Engineer: The target is a cystatin domain-containing protein from Clupeoidei: MALWVTMLLTLLSVCQIAPGEGAVEEKKMGGWNPLDPESQQVQEVAKEAVDRFSMKANSPNYFRLVHVTSASAQVTNAIHYKIIATIGETKCSKSEHVDLKKCEMGKERKQCDFEVTYSLNSVKPQVKSRCR

The starting design is a 63-residue minibinder: NEFYDALQRISKNPGARRILLYLLRFLRKAKDPDEREEIIQMIIQFLRYVAANAEADDDEDHQ

Co-folded model of the target and the binder:
Amino acid sequence: MALWVTMLLTLLSVCQIAPGEGAVEEKKMGGWNPLDPESQQVQEVAKEAVDRFSMKANSPNYFRLVHVTSASAQVTNAIHYKIIATIGETKCSKSEHVDLKKCEMGKERKQCDFEVTYSLNSVKPQVKSRCR
Amino acid sequence: NEFYDALQRISKNPGARRILLYLLRFLRKAKDPDEREEIIQMIIQFLRYVAANAEADDDEDHQ
């Protein structure tokens, strides 16, 4: 058994966390739970979604995450995220190897709905985007 | 015990291991107590789902 699995088992046993705990019972299995837009989890998922959108977009320039408006997650046999965010087109060309953090931002902004899914069947998450 | 069975099936399933390790990585990085609690609840929900579907995963291994 892998060390991290053993450590998780030990943690659950020590904390006496079991199926049906009152706090856990208050959350519905498979339901959508809101997440803090500023959390590290949400920021990392949003950046992944923007990178995927940026590479598929018709624009010759990279896009970068500007602001996350809202986020939620649904946990089943996969992790599903719904993220509403504002992204911005940068002045850096996709034809160049650049550090996006140093790219000057243009004026173009888009409001995007991202659906990101981490599944059992794929190493890479699936990203669906609808931007306007 | 159902959690033990789920953990053993996770150790055999690379996709399930990846998802659990993904969540544990966020838990390790999170400093805010509210964010840590959210991630712990996500881990518990995932383990419960895997436990509920453990029998189906074994049947697929026979193909």

How does it sit?

Analyst: All structures and outcomes here are computed, with no experiment behind them. On binder helix 2, Ile19, Tyr22 and Leu23 gather around target Ile79, while Phe26 and Lys29 meet target Glu44. On helix 3, Met42, Gln45 and Phe46 cover target Val75, and Glu35 hydrogen-bonds to the target backbone at Gln40 and Gln41.

Engineer: Binder Asp34 has no stable contact, and Phe46 rests on target Val75 and Asn77. Would you keep D34K/F46Y or drop it?

Analyst: Keep it; predicted binding improves, making this the working design. The pose shifts, Tyr46 adds target Thr76, and Lys34 grazes target Asp36. Tyrosine's hydroxyl may suit that polar loop, and lysine the nearby acid, but neither edit is tested alone.

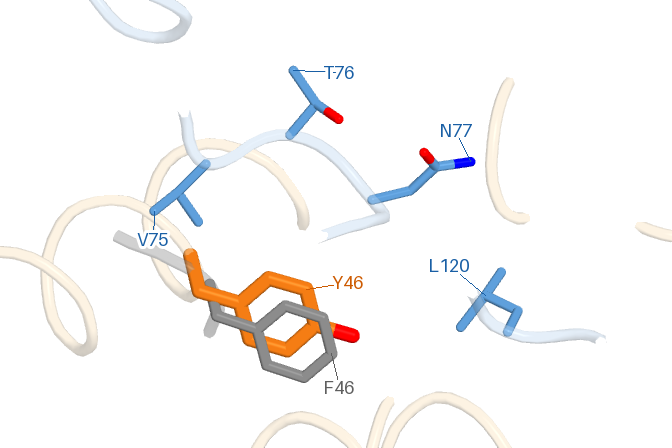
F46Y beside target Val75, Thr76 and Asn77, with the old side chain gray, the new one orange and target residues blue. These views use one predicted model apiece and draw its polar contacts as dashes; some don't hold up in repeat predictions, and the text doesn't count them.

Engineer: Binder Tyr4, Ile40 and Ile44 have no lasting contacts. Estimate whether Y4E/I40T/I44R improves, impairs or maintains binding.

Analyst: It likely improves, and the edits carry forward. The binder resettles with Thr40 and Arg44 against target Ile17, and Arg44 hydrogen-bonds to the backbone of target Gln16. Binder Glu4 stays free. Engaging this additional loop plausibly explains the gain.

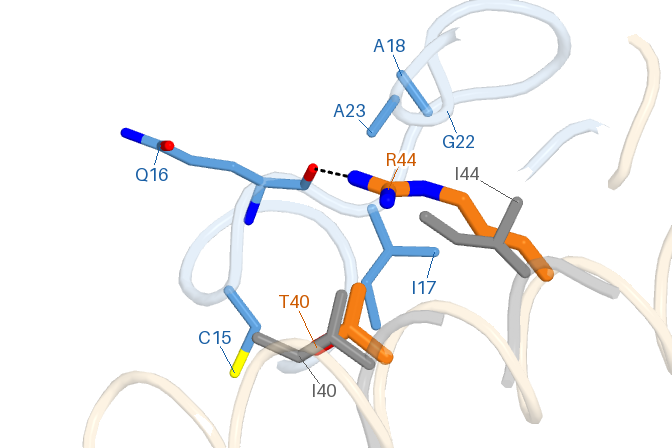
I44R and I40T near target Gln16, Ile17 and Ala18.

Engineer: Binder Phe26 lies against target Gln41 and Glu44, and Ile43 against target Ile17. Would F26L/I43F hurt the grip?

Analyst: No, predicted binding holds about steady, so the working design stays. In a shifted pose, Phe43 adds target Leu8, Leu11 and Leu12, while Leu26 lets go of target Glu44. The new hydrophobic packing may offset losses elsewhere.

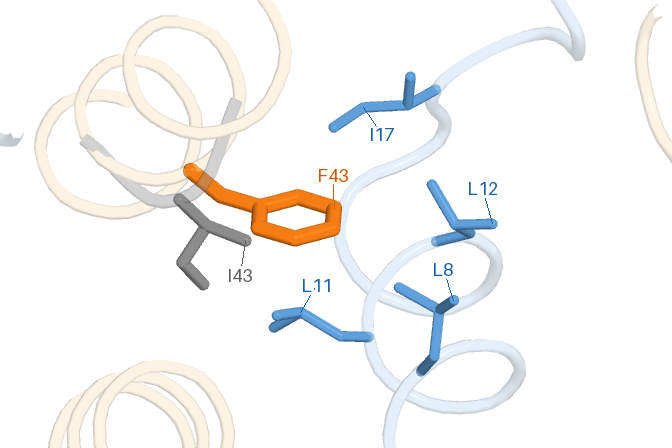
I43F among target Leu8, Leu11, Leu12 and Ile17.

Engineer: Binder Gly15 brushes target Leu120, and Leu24 sits on target Leu8. Up, down or flat for G15S/L24F?

Analyst: Down, in the prediction. Ser15 hydrogen-bonds to the backbone of target Leu120, and Phe24 meets target Met7 and Leu11. However, binder Arg18 loses target Ser122 and Val123, and Tyr46 loses target Asn77. The added bulk may displace useful contacts.

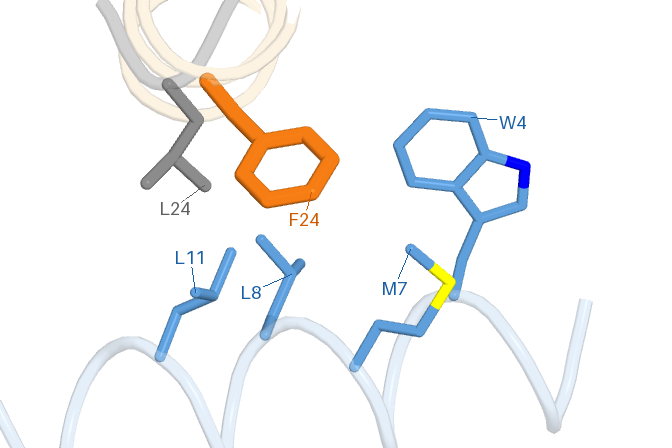
L24F near target Met7, Leu8 and Leu11.

Engineer: Binder Glu38 touches target Leu35 and bonds to the Asp36 backbone; Phe26 still meets target Gln41 and Glu44. Is F26M/E38Q likely to gain or lose affinity?

Analyst: Likely neither; predicted affinity holds, and the working design is unchanged. Gln38 bonds to the backbone of target Pro34 instead, and Met26 retains target Gln41. This looks like an even exchange.

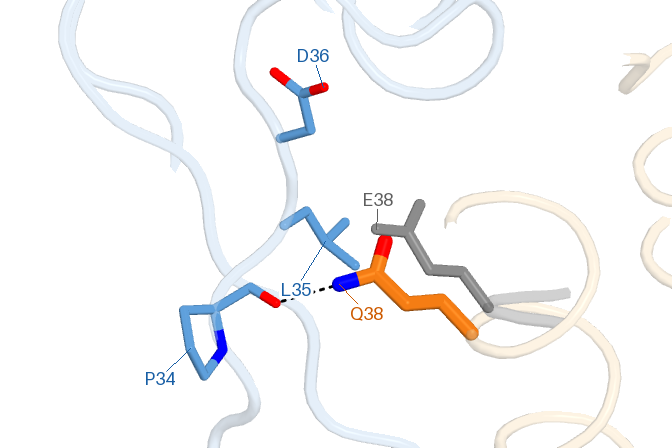
E38Q beside target Pro34, Leu35 and Asp36.

Engineer: Binder Arg17 leans on target Trp4, and Glu55 has no regular partner. Is R17M/E55A bad news for binding?

Analyst: No, the prediction is good news, and this becomes the working design. Met17 keeps target Trp4, Ala55 remains free, and binder Gln45 gains packing and a backbone hydrogen bond at target Val75. Uncharged methionine may better suit the target's hydrophobic helix, though either edit could be responsible.

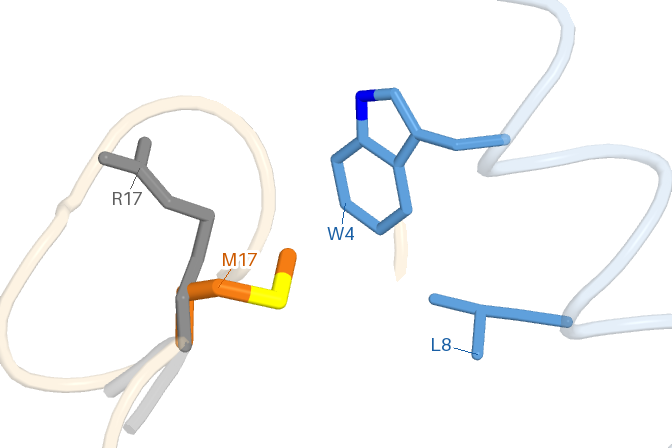
R17M beside target Trp4 and Leu8.

Engineer: Binder Arg18 skims target Leu120 and Ser122, and Leu23 contacts target Ile79. Binder Gln45 rests on target Val75, hydrogen-bonding to target Asn33 and the Gly31 and Val75 backbones. Keep or drop R18H/L23F/Q45E?

Analyst: Drop it; predicted binding suffers badly. No reliable pose emerges, so there are no new contacts to interpret. Glutamate cannot donate hydrogen bonds as glutamine does, which is one possible cause.

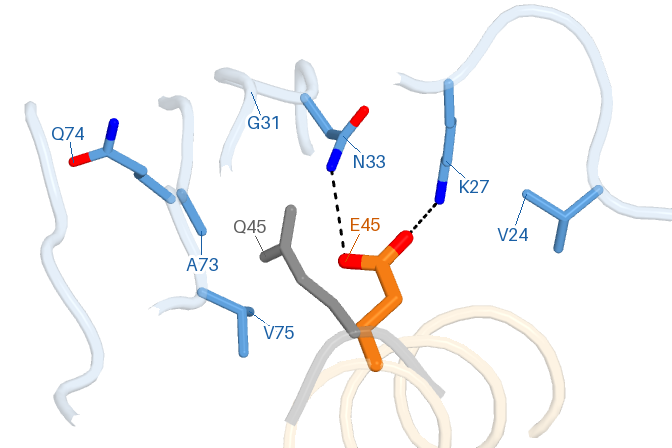
Q45E with target Gly31, Asn33 and Val75.

Engineer: Binder Tyr46 covers target Val75 and Thr76, while Leu47 just reaches target Ile17. Does Y46V/L47W improve, impair or maintain binding?

Analyst: It is expected to impair it severely. Trp47 finds target Leu12, Ala18 and Pro19, but Val46 hardly reaches target Val75, and binder Leu7 loses target Leu12. New bulk next door apparently cannot replace the ring's packing, and may itself intrude.

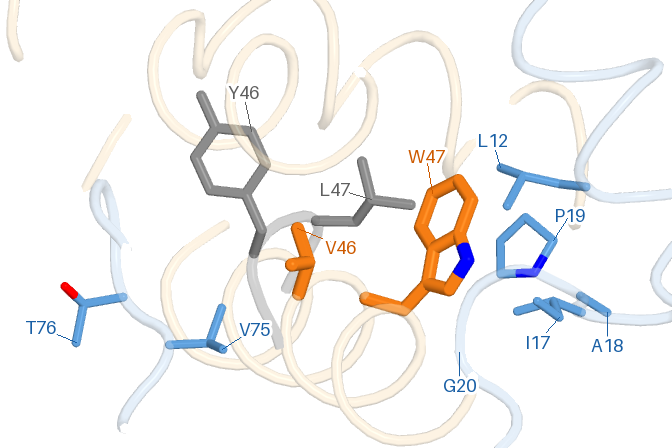
L47W and Y46V with target Leu12, Ala18, Pro19 and Val75.

Engineer: Binder Ala16 grazes target Leu120, Arg44 holds target Ile17 and the Ala18 backbone, and Gln45 bridges target Gly31, Asn33 and Val75. Would A16V/R44K/Q45N hurt the grip?

Analyst: Yes, modelled binding weakens greatly. The pose moves, leaving only glancing contacts from Val16, Lys44 and Asn45 to target Leu120, Ile17 and Asn33, respectively. Lysine preserves the charge and asparagine the amide, but both may lack the necessary reach.

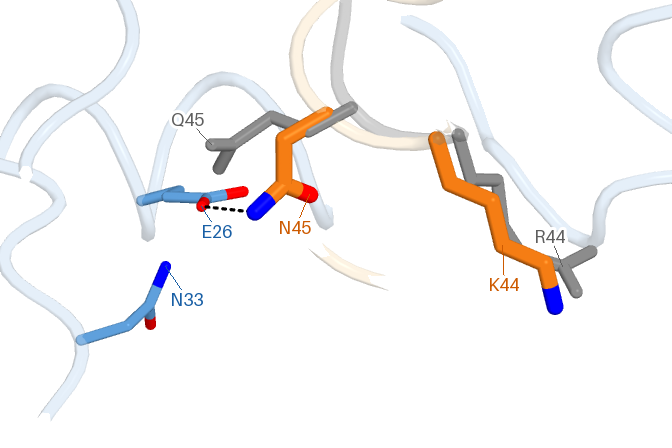
Q45N and R44K near target Glu26 and Asn33, with the old binder laid onto the new pose.

Engineer: Binder Glu2 touches target Pro19, Ile19 meets target Ile79 and Leu120, and Thr40 brushes target Cys15 and Ile17. Up, down or flat for E2Y/I19V/T40V?

Analyst: Predicted binding goes down. Tyr2 finds no partner, Val19 trades target Leu120 for Ser119, and Val40 meets target Val14. Binder Phe3 and Met17 lose target Pro19 and Trp4, suggesting a looser fit along the target's N-terminal stretch.

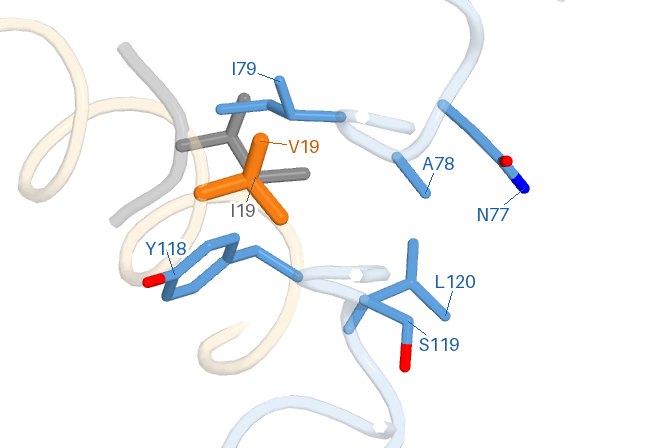
I19V among target Ile79, Ser119 and Leu120.

Engineer: Binder Leu24 now only skims target Leu8 and Leu11; Gln45 bonds to target Gly31, Asn33 and Val75. Does L24F/Q45L gain or lose affinity?

Analyst: It is predicted to lose affinity. Phe24 settles against target Leu11 and Leu12, and Leu45 against target Lys27 and Val75. Leucine's side chain cannot hydrogen-bond, and the added packing seems not to compensate.

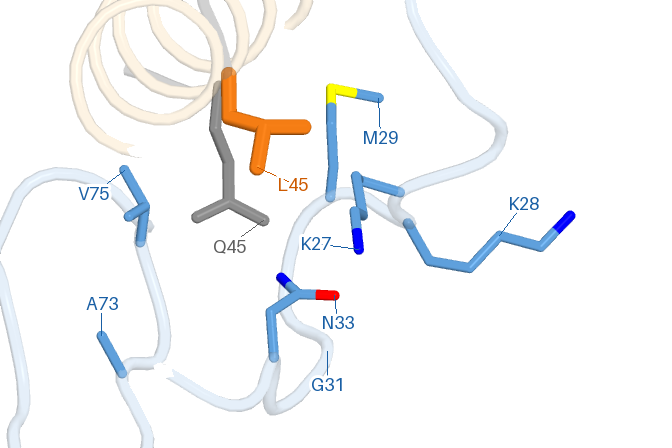
Q45L near target Lys27, Asn33 and Val75.

Engineer: Binder Ala16 again starts at the edge of target Leu120, with Gln45 linking target Gly31, Asn33 and Val75. Is A16V/Q45Y bad news?

Analyst: Yes, very bad news for predicted binding. The binder has no trustworthy placement, so contacts cannot explain it. A rigid ring may not fit where glutamine does, but A16V also appears in another much poorer design and could share the blame.

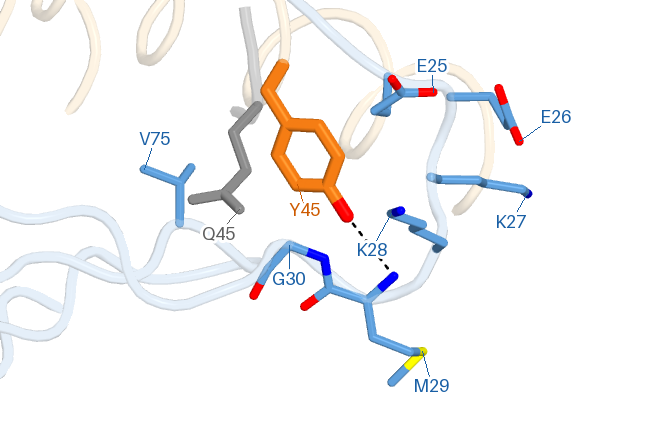
Q45Y with target Lys27, Met29 and Val75.

Engineer: Binder Glu4 and Arg48 have no persistent contacts, and Tyr49 lies on target Thr76 and Asn77. Keep or drop E4K/R48Q/Y49W?

Analyst: Drop it; computed binding suffers. Lys4 stays free, Gln48 reaches target Met29, and Trp49 keeps tyrosine's partners. Binder Gln45 loses its bonds to the target Gly31 and Val75 backbones, so the cost may be indirect.

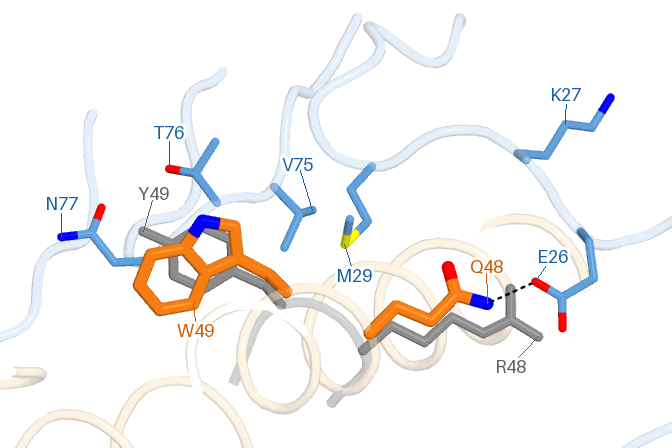
Y49W and R48Q near target Met29, Thr76 and Asn77.

Engineer: Binder Arg36 has no settled partner, while Gln45 spans target Gly31, Asn33 and Val75. What is your estimate for R36Q/Q45S?

Analyst: It likely impairs binding, by the prediction. Gln36 remains free, and Ser45 touches target Val75 without the hydrogen bonds. Binder Met42 and Tyr46 lose target Ala73 and Thr76. Serine is polar but probably too short here.

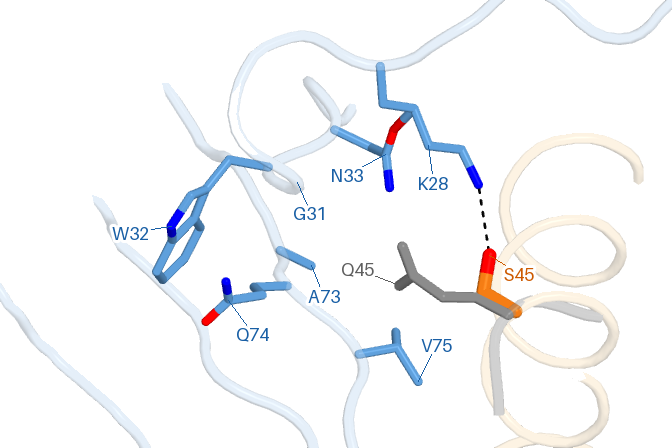
Q45S near target Gly31, Asn33 and Val75.

Engineer: Binder Tyr22 rests against target Ile79 and Tyr118, and Asp57 makes no stable contact. Would Y22L/D57P hurt the grip?

Analyst: No, it improves predicted binding and becomes the working design. Leu22 keeps target Tyr118, and Pro57 grazes target Asn77. Binder Arg18 gains a backbone bond at target Ser122, and Ile19 reaches target Ser119, although Gln45 loses its bond to target Gly31. The smaller leucine may let helix 2 settle, or proline may restrain the binder's tail.

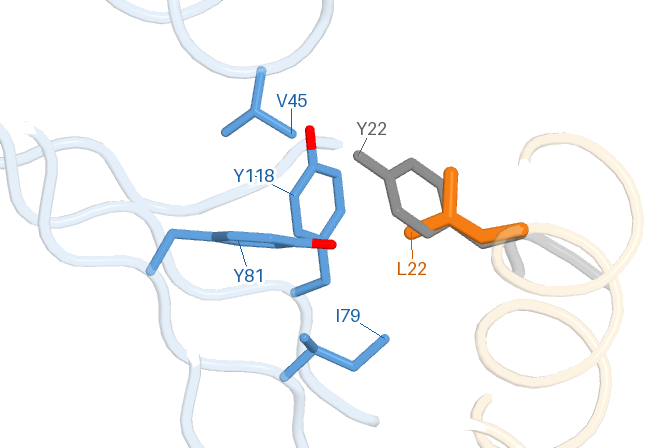
Y22L among target Val45, Ile79, Tyr81 and Tyr118.

Engineer: Binder Phe3 covers target Ile17, Ala18 and Pro19, Ala6 is free, and Ser11 brushes target Met1, Trp4 and Val5. Up, down or flat for F3Y/A6G/S11M?

Analyst: Down, as modelled. Tyr3 retains only target Pro19, Gly6 stays free, and Met11 skims target Trp4. Binder Leu7 and Met17 lose target Leu12 and Leu8. The hydroxyl may sit poorly on this nonpolar patch, or glycine may loosen helix 1.

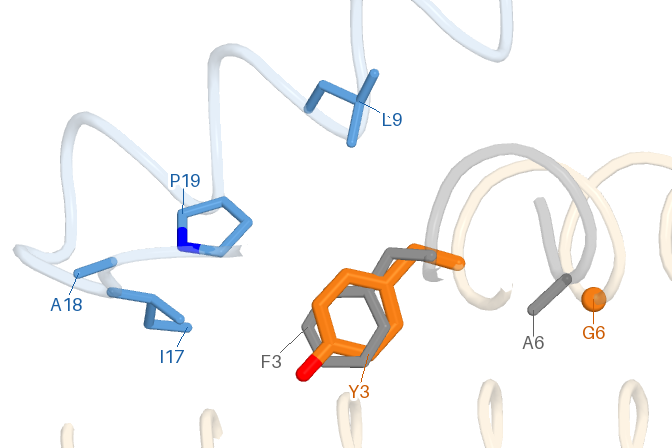
F3Y and A6G near target Leu9, Ile17, Ala18 and Pro19.

Engineer: Which design comes out best?

Analyst: The one carrying Y4E/R17M/Y22L/D34K/I40T/I44R/F46Y/E55A/D57P. Its interface is confidently modelled and predicted to be far better than the start's. Its sequence is: NEFEDALQRISKNPGAMRILLLLLRFLRKAKDPKEREEITQMIRQYLRYVAANAAAPDDEDHQ

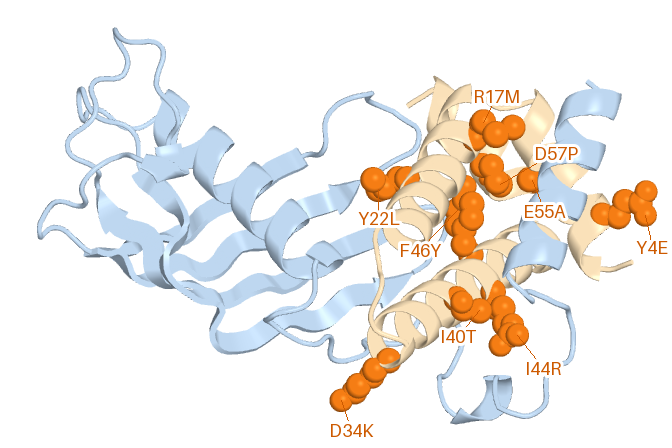
The whole final complex, target pale blue and binder pale orange, with side chains that differ from the start as orange spheres.

Engineer: What does this target want from a binder?

Analyst: The predictions favor broad hydrophobic packing edged with polar contacts. Binder Ile19, Leu22 and Leu23 supply aliphatic side chains for target Ile79 and Tyr118. Binder Met42 and the aromatic Tyr46 and Tyr49 cover the target from Val75 to Asn77. Nonpolar binder Phe3, Leu7 and Met17 line the target's N-terminal stretch. Around these, binder Arg18, Glu35 and Arg44 bond to target backbone, while positively charged Arg25 and Lys29 pair with target Glu44.

They also favor glutamine at binder position 45, beside target Val75. Every design replacing it fares worse, although each carries other edits, and its hydrogen bonds do not persist in the final model. Binder positions 26, 38 and 43 appear more tolerant. With the same caution about combined edits, the predictions argue against shortening binder residues 19, 44 or 46, placing large rings at 24 or 47, and gaining new contacts at the expense of established ones.